Mutating a nanobody against a Pedobacter DUF1320 protein

The target is a DUF1320 domain-containing protein from Pedobacter sp.: MFITKDDYLPQIKQNNLESMIQANPAILTSAEAMALDTLKSYLFDRYDTAKIFAATGTERNMHLVQCGVNLVLHLIYQRLPNHRIAPHVEAAYNETINFLERVADGKNGLDLPRRTNPKTGESQQTFRWGSEKKRSLI

The starting binder is a nanobody of 118 residues: QVQLVESGGGLVQPGGSLRLSCAASGFTFSSYFMNWYRQVPGQGLEWVTSISIFGSTYYADSVKGRFTVSRDNPKSTVSLQMNSLKPEDTGVYYCMALNARNLKNEHWGQGTQVTVSS

Computed backbone of the complex, before any changes:
């Protein structure tokens, strides 16, 4: 699993997390799947997302783990019956989205496995980075 | 104007099947996670299944193996095939679209009733 339960401790006590998923344990599963697919969608054009998200333990990129945690916590708070999103959770979410948009636009590079062109072995760059403004993923 | 319209609900006997459909308009369908939720009488809203923009599917444990979600991006529809229905599957089923880029913007349908009863 790319994100583990211990990864949430910097943002929320484990008891608070368990309370947030009490009535429907699948809320966490769904939120993690959505967060990971969102991360993949920002990285897909430039990075080998299969390799990146297959990593476990200390092999994981911890900035991406934190991004995933931030997205999951925001999603979970949105889904609770009396959801009030704490200001620090909202701020972490906004910073995460801003960061991911800069990565997708090529304004920030990450030290992560790049997509390669099977023909040449070079890092793959889509034509969207050439002379045209970049499009939103899919 | 954004719209999600569920259809296909109805009354069915235990062990039967239903196929729900959700027709979407007013947004870029292929850029949204599509979700099914259900509201059980006297209880809260329960997540049932999701399908990503990449086609990956996710199911609550209570429906895994019995329900199948699919999407047709050209037609802007998501479908839920429900097999081996049980009385506990009774509820109002809602289609929900979640923006895959920000995980924040969401659109909800008005729901369709599914009743599993002899």
């Amino acid at each position: 699993m790319f994100i583990t339960k211990d990864d949430y401790l910097p943002q929320i006590k484990q008891n608070n997390l368990e309370s947030m998923i009490q009535a429907n344990p699948a809320i966490l599963t769904s939120a993690e799947a959505m967060a990971l697919d969102t991360l993949k969608s920002y990285l897909f054009d430039r990075y080998d997302t299969a390799k990146i998200f297959a990593a476990t333990g200390t092999e994981r990129n911890m900035h991406l783990v934190q991004c995933g945690v931030n997205l999951v916590l925001h999603l979970i708070y949105q889904r609770l019956p009396n959801h009030r999103i704490a200001p620090h959770v909202e701020a972490a979410y906004n910073e995460t989205i801003n960061f991911l948009e800069r990565v997708a636009d090529g304004k920030n590079g990450l030290d992560l496995p790049r997509r390669t062109n099977p023909k040449t072995g070079e890092s793959q760059q889509t034509f969207r980075w050439g002379s045209e403004k970049k499009r939103s993923l899919i | 104007q954004v719209q999600l319209v569920e259809s296909g609900g109805g009354l069915v006997q235990p062990g039967g099947s239903l196929r729900l459909s959700c027709a979407a308009s007013g947004f870029t369908f292929s850029s949204y996670f599509m979700n099914w939720y259900r509201q059980v009488p006297g209880q809260g809203l329960e997540w049932v299944t999701s399908i990503s923009i990449f086609g990956s599917t996710y199911y609550a444990d209570s429906v895994k193996g019995r329900f199948t979600v699919s999407r047709d991006n050209p037609k802007s529809t998501v479908s839920l095939q429900m097999n081996s229905l049980k009385p506990e599957d009774t509820g109002v089923y809602y289609c929900m679209a979640l923006n895959a880029r920000n995980l924040k913007n969401e659109h909800w349908g008005q729901g369709t009733q599914v009743t599993v009863s002899s």

The site is mostly helical. In the starting complex, the binder's CDR1 and CDR2 meet target A33, M34 and D37, CDR3 reaches target Y42, L71, L75 and Y93, and framework W47 rests on target A26 and S30. Numbering is sequential along each chain. Every structure and every effect on binding here is a computational prediction, not a measurement. We compare each variant with the baseline, the best design so far.

1. For S56E, the model expects binding to rise. In CDR2, S56 has no steady partner, whereas the longer, negative glutamate forms a salt bridge with target K40. The binder also shifts: F54 settles against target K40, F33 reaches target A33, and the hydrogen bond to target D37 passes from S52 to the I53 backbone. The gain may reflect the charge pair, the shift or both. We carry S56E forward.

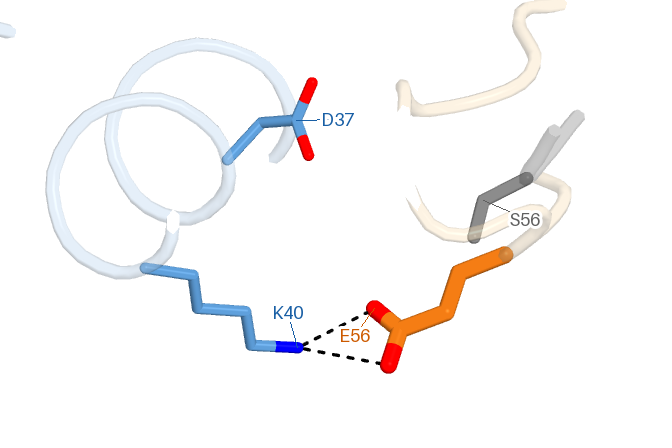
S56E beside target D37 and K40, with the old side chain gray, the new one orange and target residues blue. In every panel, a dashed line is a polar contact in that particular model; only those that persist from model to model count as bonds in the text.

2. For F54G + R101N + E106Y, the computed call is far worse, with no reliable placement of the binder. In the baseline, CDR2's F54 lies against target K40, S41 and F44, while in CDR3, R101 engages target S41, Y42 and W129, and E106 pairs with target R79. An aromatic ring and two charges go together, so we cannot single out a cause.

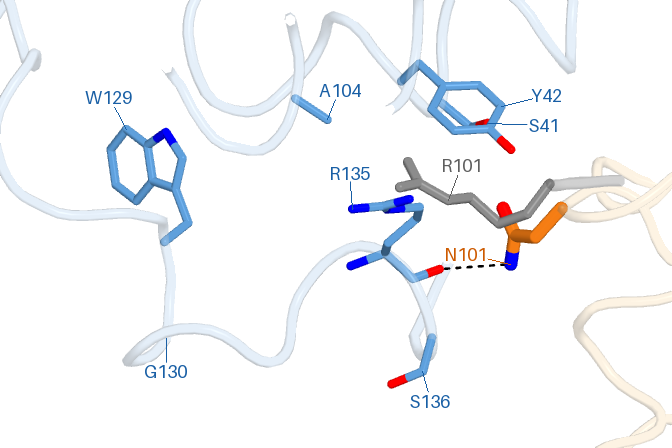
R101N with target residues including S41, Y42 and W129.

3. F54G + E56S + K104G has a strongly unfavorable predicted effect, and the complex becomes uncertain. The variant removes the F54 ring, the E56 bridge to target K40, and a CDR3 lysine that lies along target H74 and Y93 and pairs with E90. Glycine has no side chain to replace that packing, and may also loosen both loops.

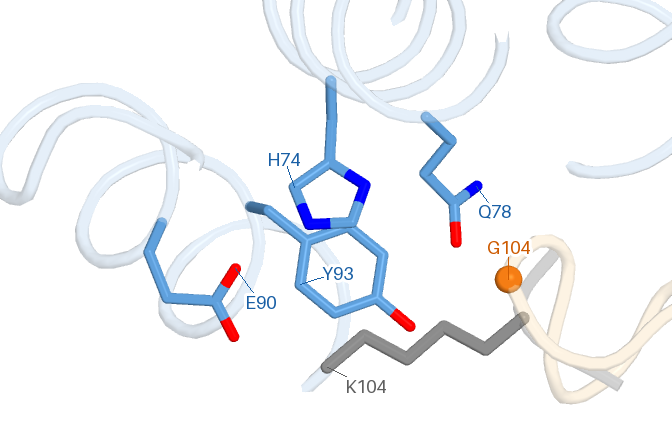
K104G, overlaid on the baseline pose, with target H74, Q78, E90 and Y93.

4. Predicted affinity following T28D + F33L + I53T turns out higher. In CDR1, position 28 has no steady contact before or after, and L33 keeps target M34 and D37 while giving up target A33. In CDR2, T53 loses isoleucine's contact with target W129 but keeps the backbone bond to target D37, adding packing and a hydroxyl hydrogen bond there. E56 also packs against target K40. Fuller engagement of the aspartate may help, though no mutation is isolated. All three enter the baseline.

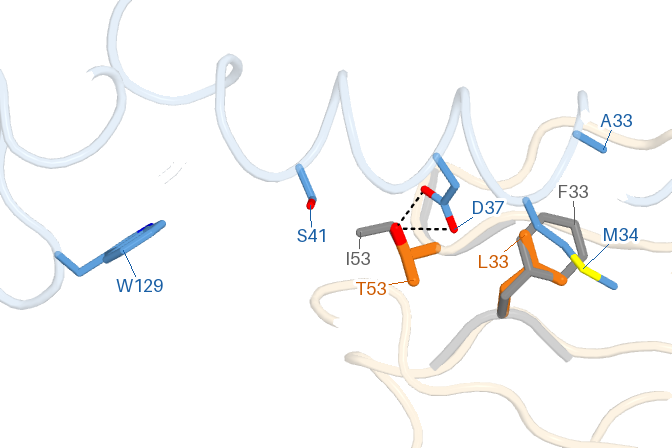
F33L + I53T with target A33, M34, D37, S41 and W129.

5. With S52Y + R101Y + K104H, the binder is predicted to fall far short of the baseline, and it finds no convincing position. The small CDR2 residue S52 sits against target D37, where tyrosine may not fit. The other mutations replace the arginine that bonds to the target S41 backbone and the lysine that pairs with target E90.

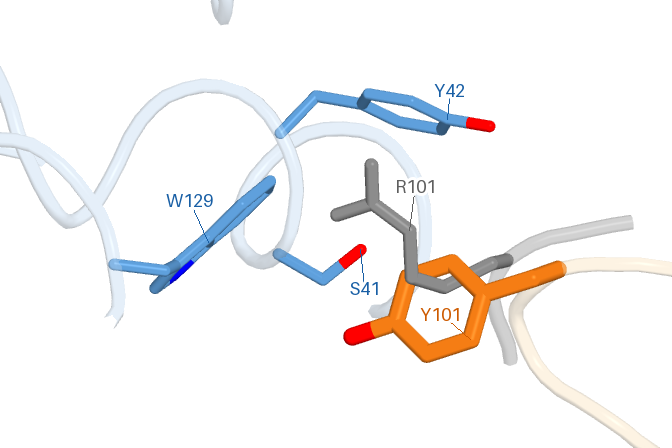
R101Y, overlaid on the baseline pose, with target S41, Y42 and W129.

6. What happens to modelled binding with R101I is that it drops sharply. Arginine lies against target Y42 and W129, donates a hydrogen bond to the target S41 backbone, and bonds to Y42 through its own backbone. Isoleucine only grazes target M34, in a different pose. This single mutation suggests that a short, branched hydrocarbon cannot replace arginine's reach and flat, polar tip.

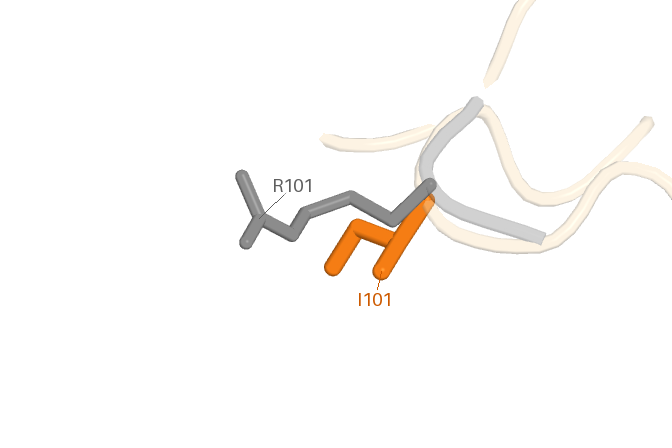
R101I, with the baseline overlaid on the variant's pose.

7. For T53S + F54W + L103I, the model expects binding to fall. S53 loses both hydrogen bonds to target D37, while W54 keeps phenylalanine's partners. In CDR3, I103 retains target L75 and Q78 but trades target M34, T38 and L71 for H74 and Y93. Binder S52 and N102 also lose contacts, although E106 gains a bond to target Q78. The looser hold on D37 and the altered branching at 103 are both plausible causes.

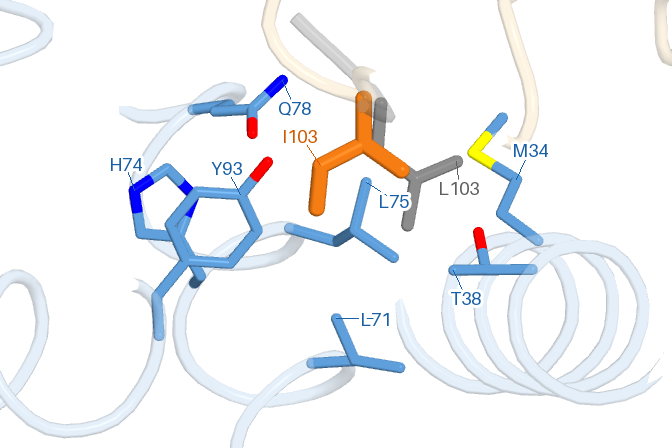
L103I with target M34, T38, L71, H74, L75, Q78 and Y93.

8. For Y58F + L98I + K104L, the computed call is no real difference. CDR2's F58 still covers target M1 and A33, and CDR3's I98 still meets target M34. L104 keeps target Y93 but loses H74 and the salt bridge to E90. That bridge and the Y58 hydroxyl therefore seem dispensable in this combination. The baseline stays.

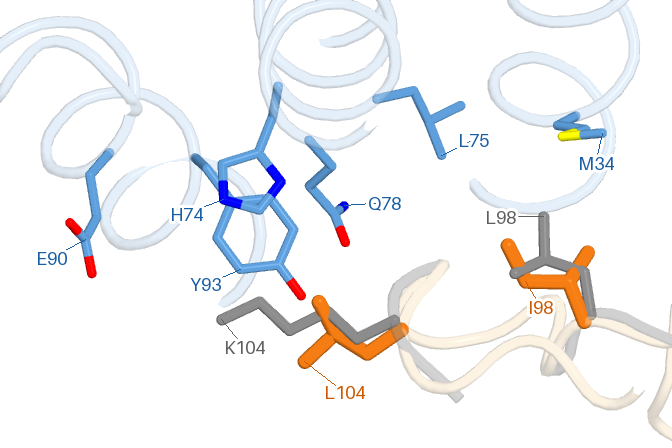
L98I + K104L with target M34, H74, L75, Q78, E90 and Y93.

9. The predicted effect of S52R + T53I + L103V is strongly unfavorable, leaving no dependable pose. Arginine could in principle pair with target D37, but it may be too large for serine's place. Meanwhile, I53 removes the hydroxyl that bonds to D37, and valine shortens the side chain that reaches target L71 and L75.

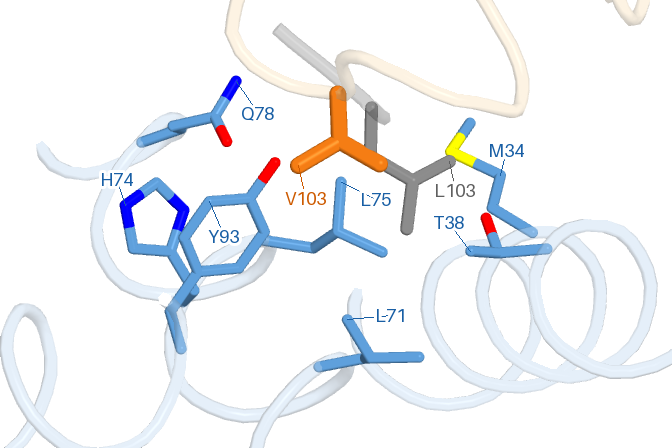
L103V among target M34, T38, L71, H74, L75, Q78 and Y93.

10. Computed affinity following L33M + T53I + E56S turns out higher. The flexible M33 adds target A33 to its contacts with M34 and D37. I53 gives up the hydroxyl bond but keeps its backbone bond to target D37 and extends to target S41 and W129. S56 loses target K40 altogether. Elsewhere, R101 adds packing on target S41, and L103 moves from target M34 and T38 to Y93, taking over a backbone bond from binder N102. Better packing may outweigh the lost polar contacts. This becomes the baseline, with positions 53 and 56 back at their starting residues.

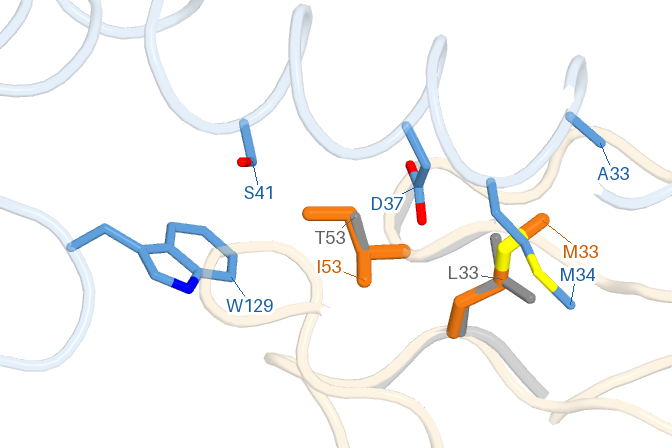
L33M + T53I with target A33, M34, D37, S41 and W129.

11. With R101M, the binder is expected to underperform the baseline by a wide margin, and its placement becomes unreliable. Methionine is long and could plausibly lie against target Y42 and W129, but it has no charge and cannot donate arginine's hydrogen bond to the target S41 backbone. Together with R101I, this suggests that hydrophobic contact alone is insufficient here.

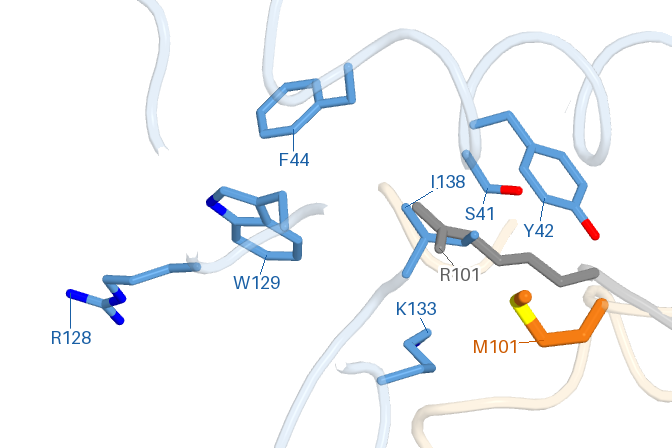
R101M with target residues including S41, Y42, F44 and W129.

12. With S30F + A100S + K104L, predicted binding goes down steeply. In CDR1, the previously unengaged position 30 now touches target R135. In CDR3, S100 keeps the backbone bond to target T38 and adds a bond to target D37. L104 exchanges target H74, E90 and Y93 for Q78, while E106 loses its bond to Q78 and I53 its packing on D37. Since K104L is tolerated in variant 8, these contacts do not readily explain so large a drop.

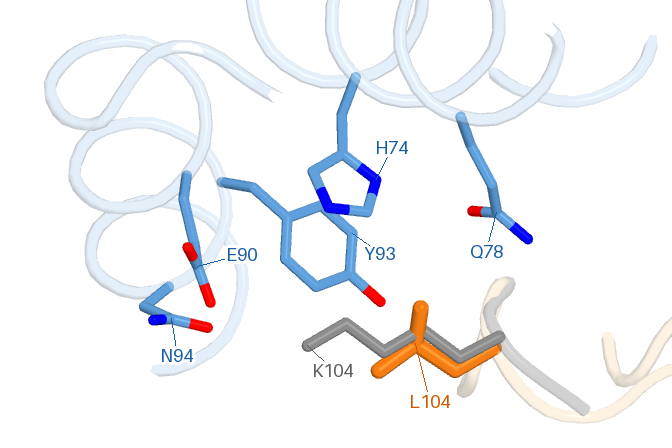
K104L with target H74, Q78, E90, Y93 and N94.

13. For M33D + S52K + M96R, the model expects binding to fall sharply and offers no trustworthy complex. D33 puts a negative charge where methionine lies against target A33, M34 and the acidic D37, which probably repels it. K52 may crowd the same patch. In CDR3, M96 only brushes target M34 and R79, and arginine there could bring two positive charges together.

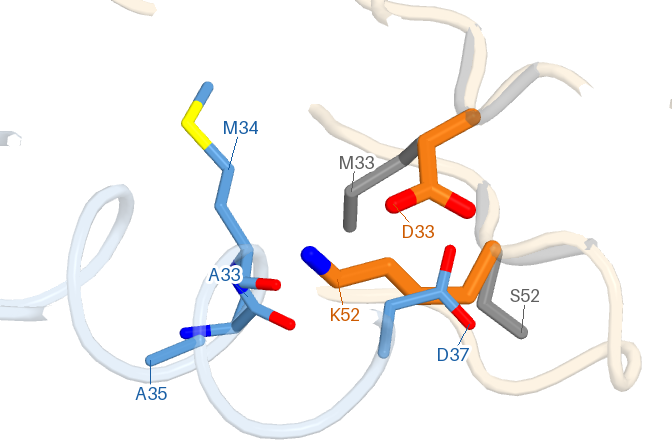
M33D + S52K, overlaid on the baseline pose, with target A33, M34, A35 and D37.

14. For S52Q + I53W + A100D, the computed call is far worse, with no settled pose. The baseline residues sit close against one target helix, S52 touching D37 and the backbones of I53 and A100 bonding to D37 and T38. All three replacements are larger and may prevent that approach, and D100 adds a like charge near target D37.

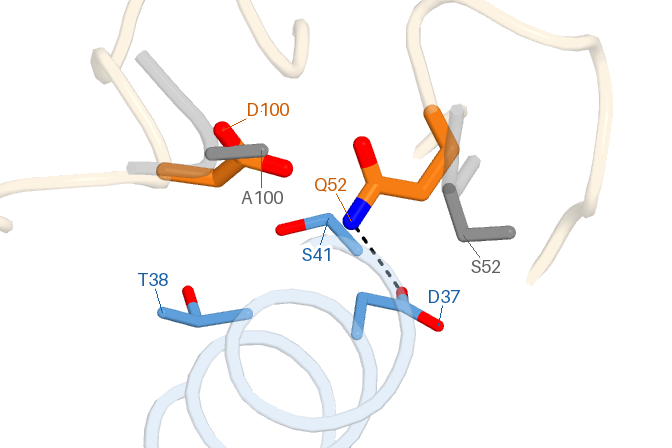
S52Q + A100D with target D37, T38 and S41.

15. F54I + R101P + L103V is predicted to be strongly unfavorable, and the binder's position is again in doubt. I54 removes the ring beside target F44, and V103 has less reach toward target L71, L75 and Y93. Proline removes the arginine side chain that meets target S41, Y42 and W129, and constrains the loop. The earlier single mutations suggest that losing R101 could be enough.

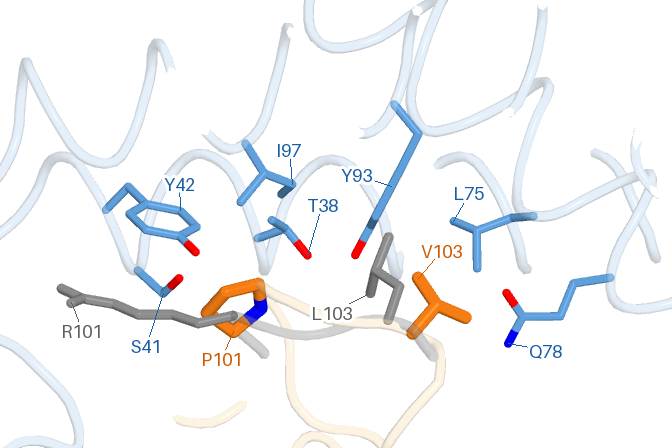
R101P + L103V, overlaid on the baseline pose, with target residues including S41, Y42, L75 and Y93.

16. Modelled affinity following S31D + S52A + I53F turns out lower. In CDR1, D31 loses serine's contact with target W129, and A52 scarcely reaches target D37. F53 still meets target D37 and S41 but loses W129 and the backbone bond to D37, while neighboring F54 slips off target S41. Several small losses probably add up.

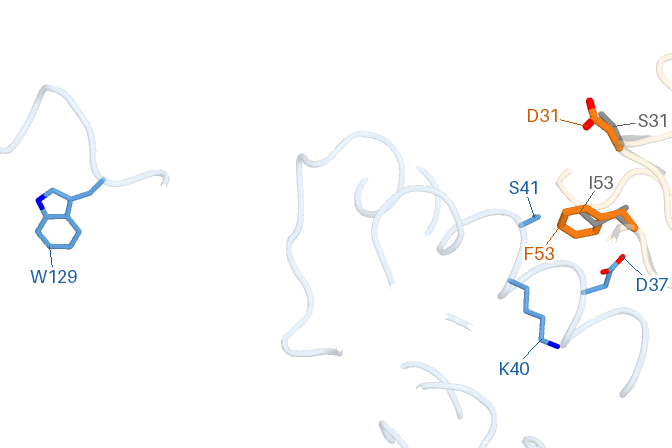
S31D + I53F with target D37, K40, S41 and W129.

17. With S31P + R101K + L103R, the binder is predicted to perform far below the baseline, in a different pose. P31 loses target W129. K101 still touches target Y42 and pairs with target D45, but lacks arginine's hydrogen bonds. R103 bonds to target T38 and leaves the hydrophobic patch of L71, L75 and Y93. Keeping a positive charge at 101 does not preserve the interface in this combination.

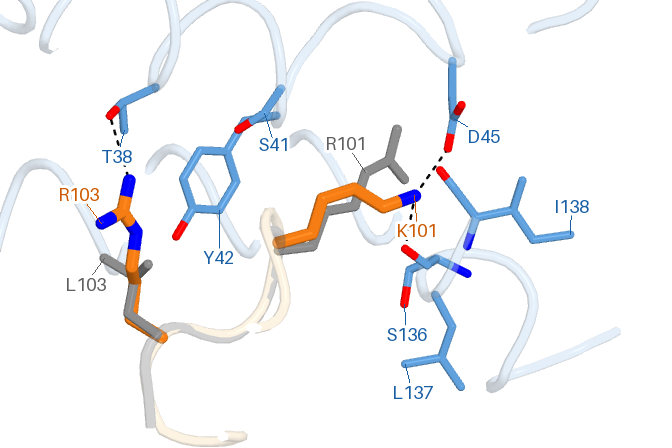
R101K + L103R, with the baseline overlaid on the variant's pose, near target residues including T38, S41, Y42 and D45.

The best design overall is variant 10: QVQLVESGGGLVQPGGSLRLSCAASGFDFSSYMMNWYRQVPGQGLEWVTSISIFGSTYYADSVKGRFTVSRDNPKSTVSLQMNSLKPEDTGVYYCMALNARNLKNEHWGQGTQVTVSS

Its predicted binding is far better than that of the starting nanobody, and its interface is modelled with confidence. The net change is only T28D + F33M. M33 is the one that contacts the target, but neither mutation is tested alone.

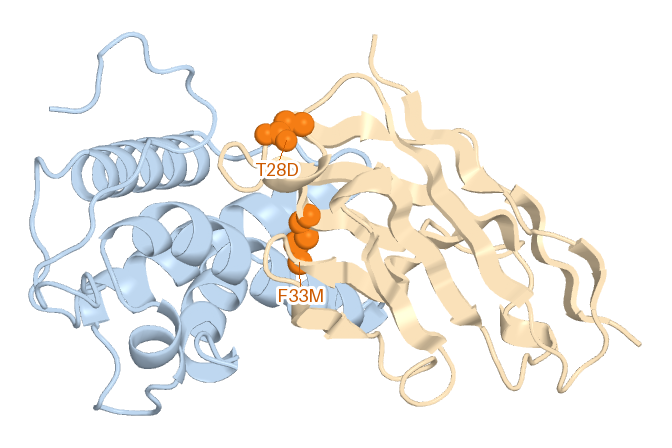
The final complex, with the target pale blue, the binder pale orange and the side chains of T28D + F33M as orange spheres.

So what does this target want from a binder? Most clearly, the predictions favor arginine at binder position 101, lying against target Y42 and W129 and bonding to the S41 backbone. Every variant that replaces it fares far worse, including both single mutations.

The evidence elsewhere comes mostly from combined mutations and is less certain. Around target M34 and D37, the predictions favor a flexible hydrophobic residue at 33, a small serine at 52, and isoleucine or threonine at 53 with its backbone bond to D37 intact. They also favor an aromatic ring at 54 beside target F44, alanine at 100 against target T38, and leucine at 103 facing target L71 and L75. The best design keeps the salt bridges from K104 to target E90 and from E106 to target R79, although the first can be lost without a net cost in one combination. A bridge from 56 to target K40 appears helpful but optional, and conservative changes at 58 and 98 seem tolerated.

The predictions argue against bulky residues at 52, large rings at 53, added negative charge near target D37, and a shortened or charged side chain at 103.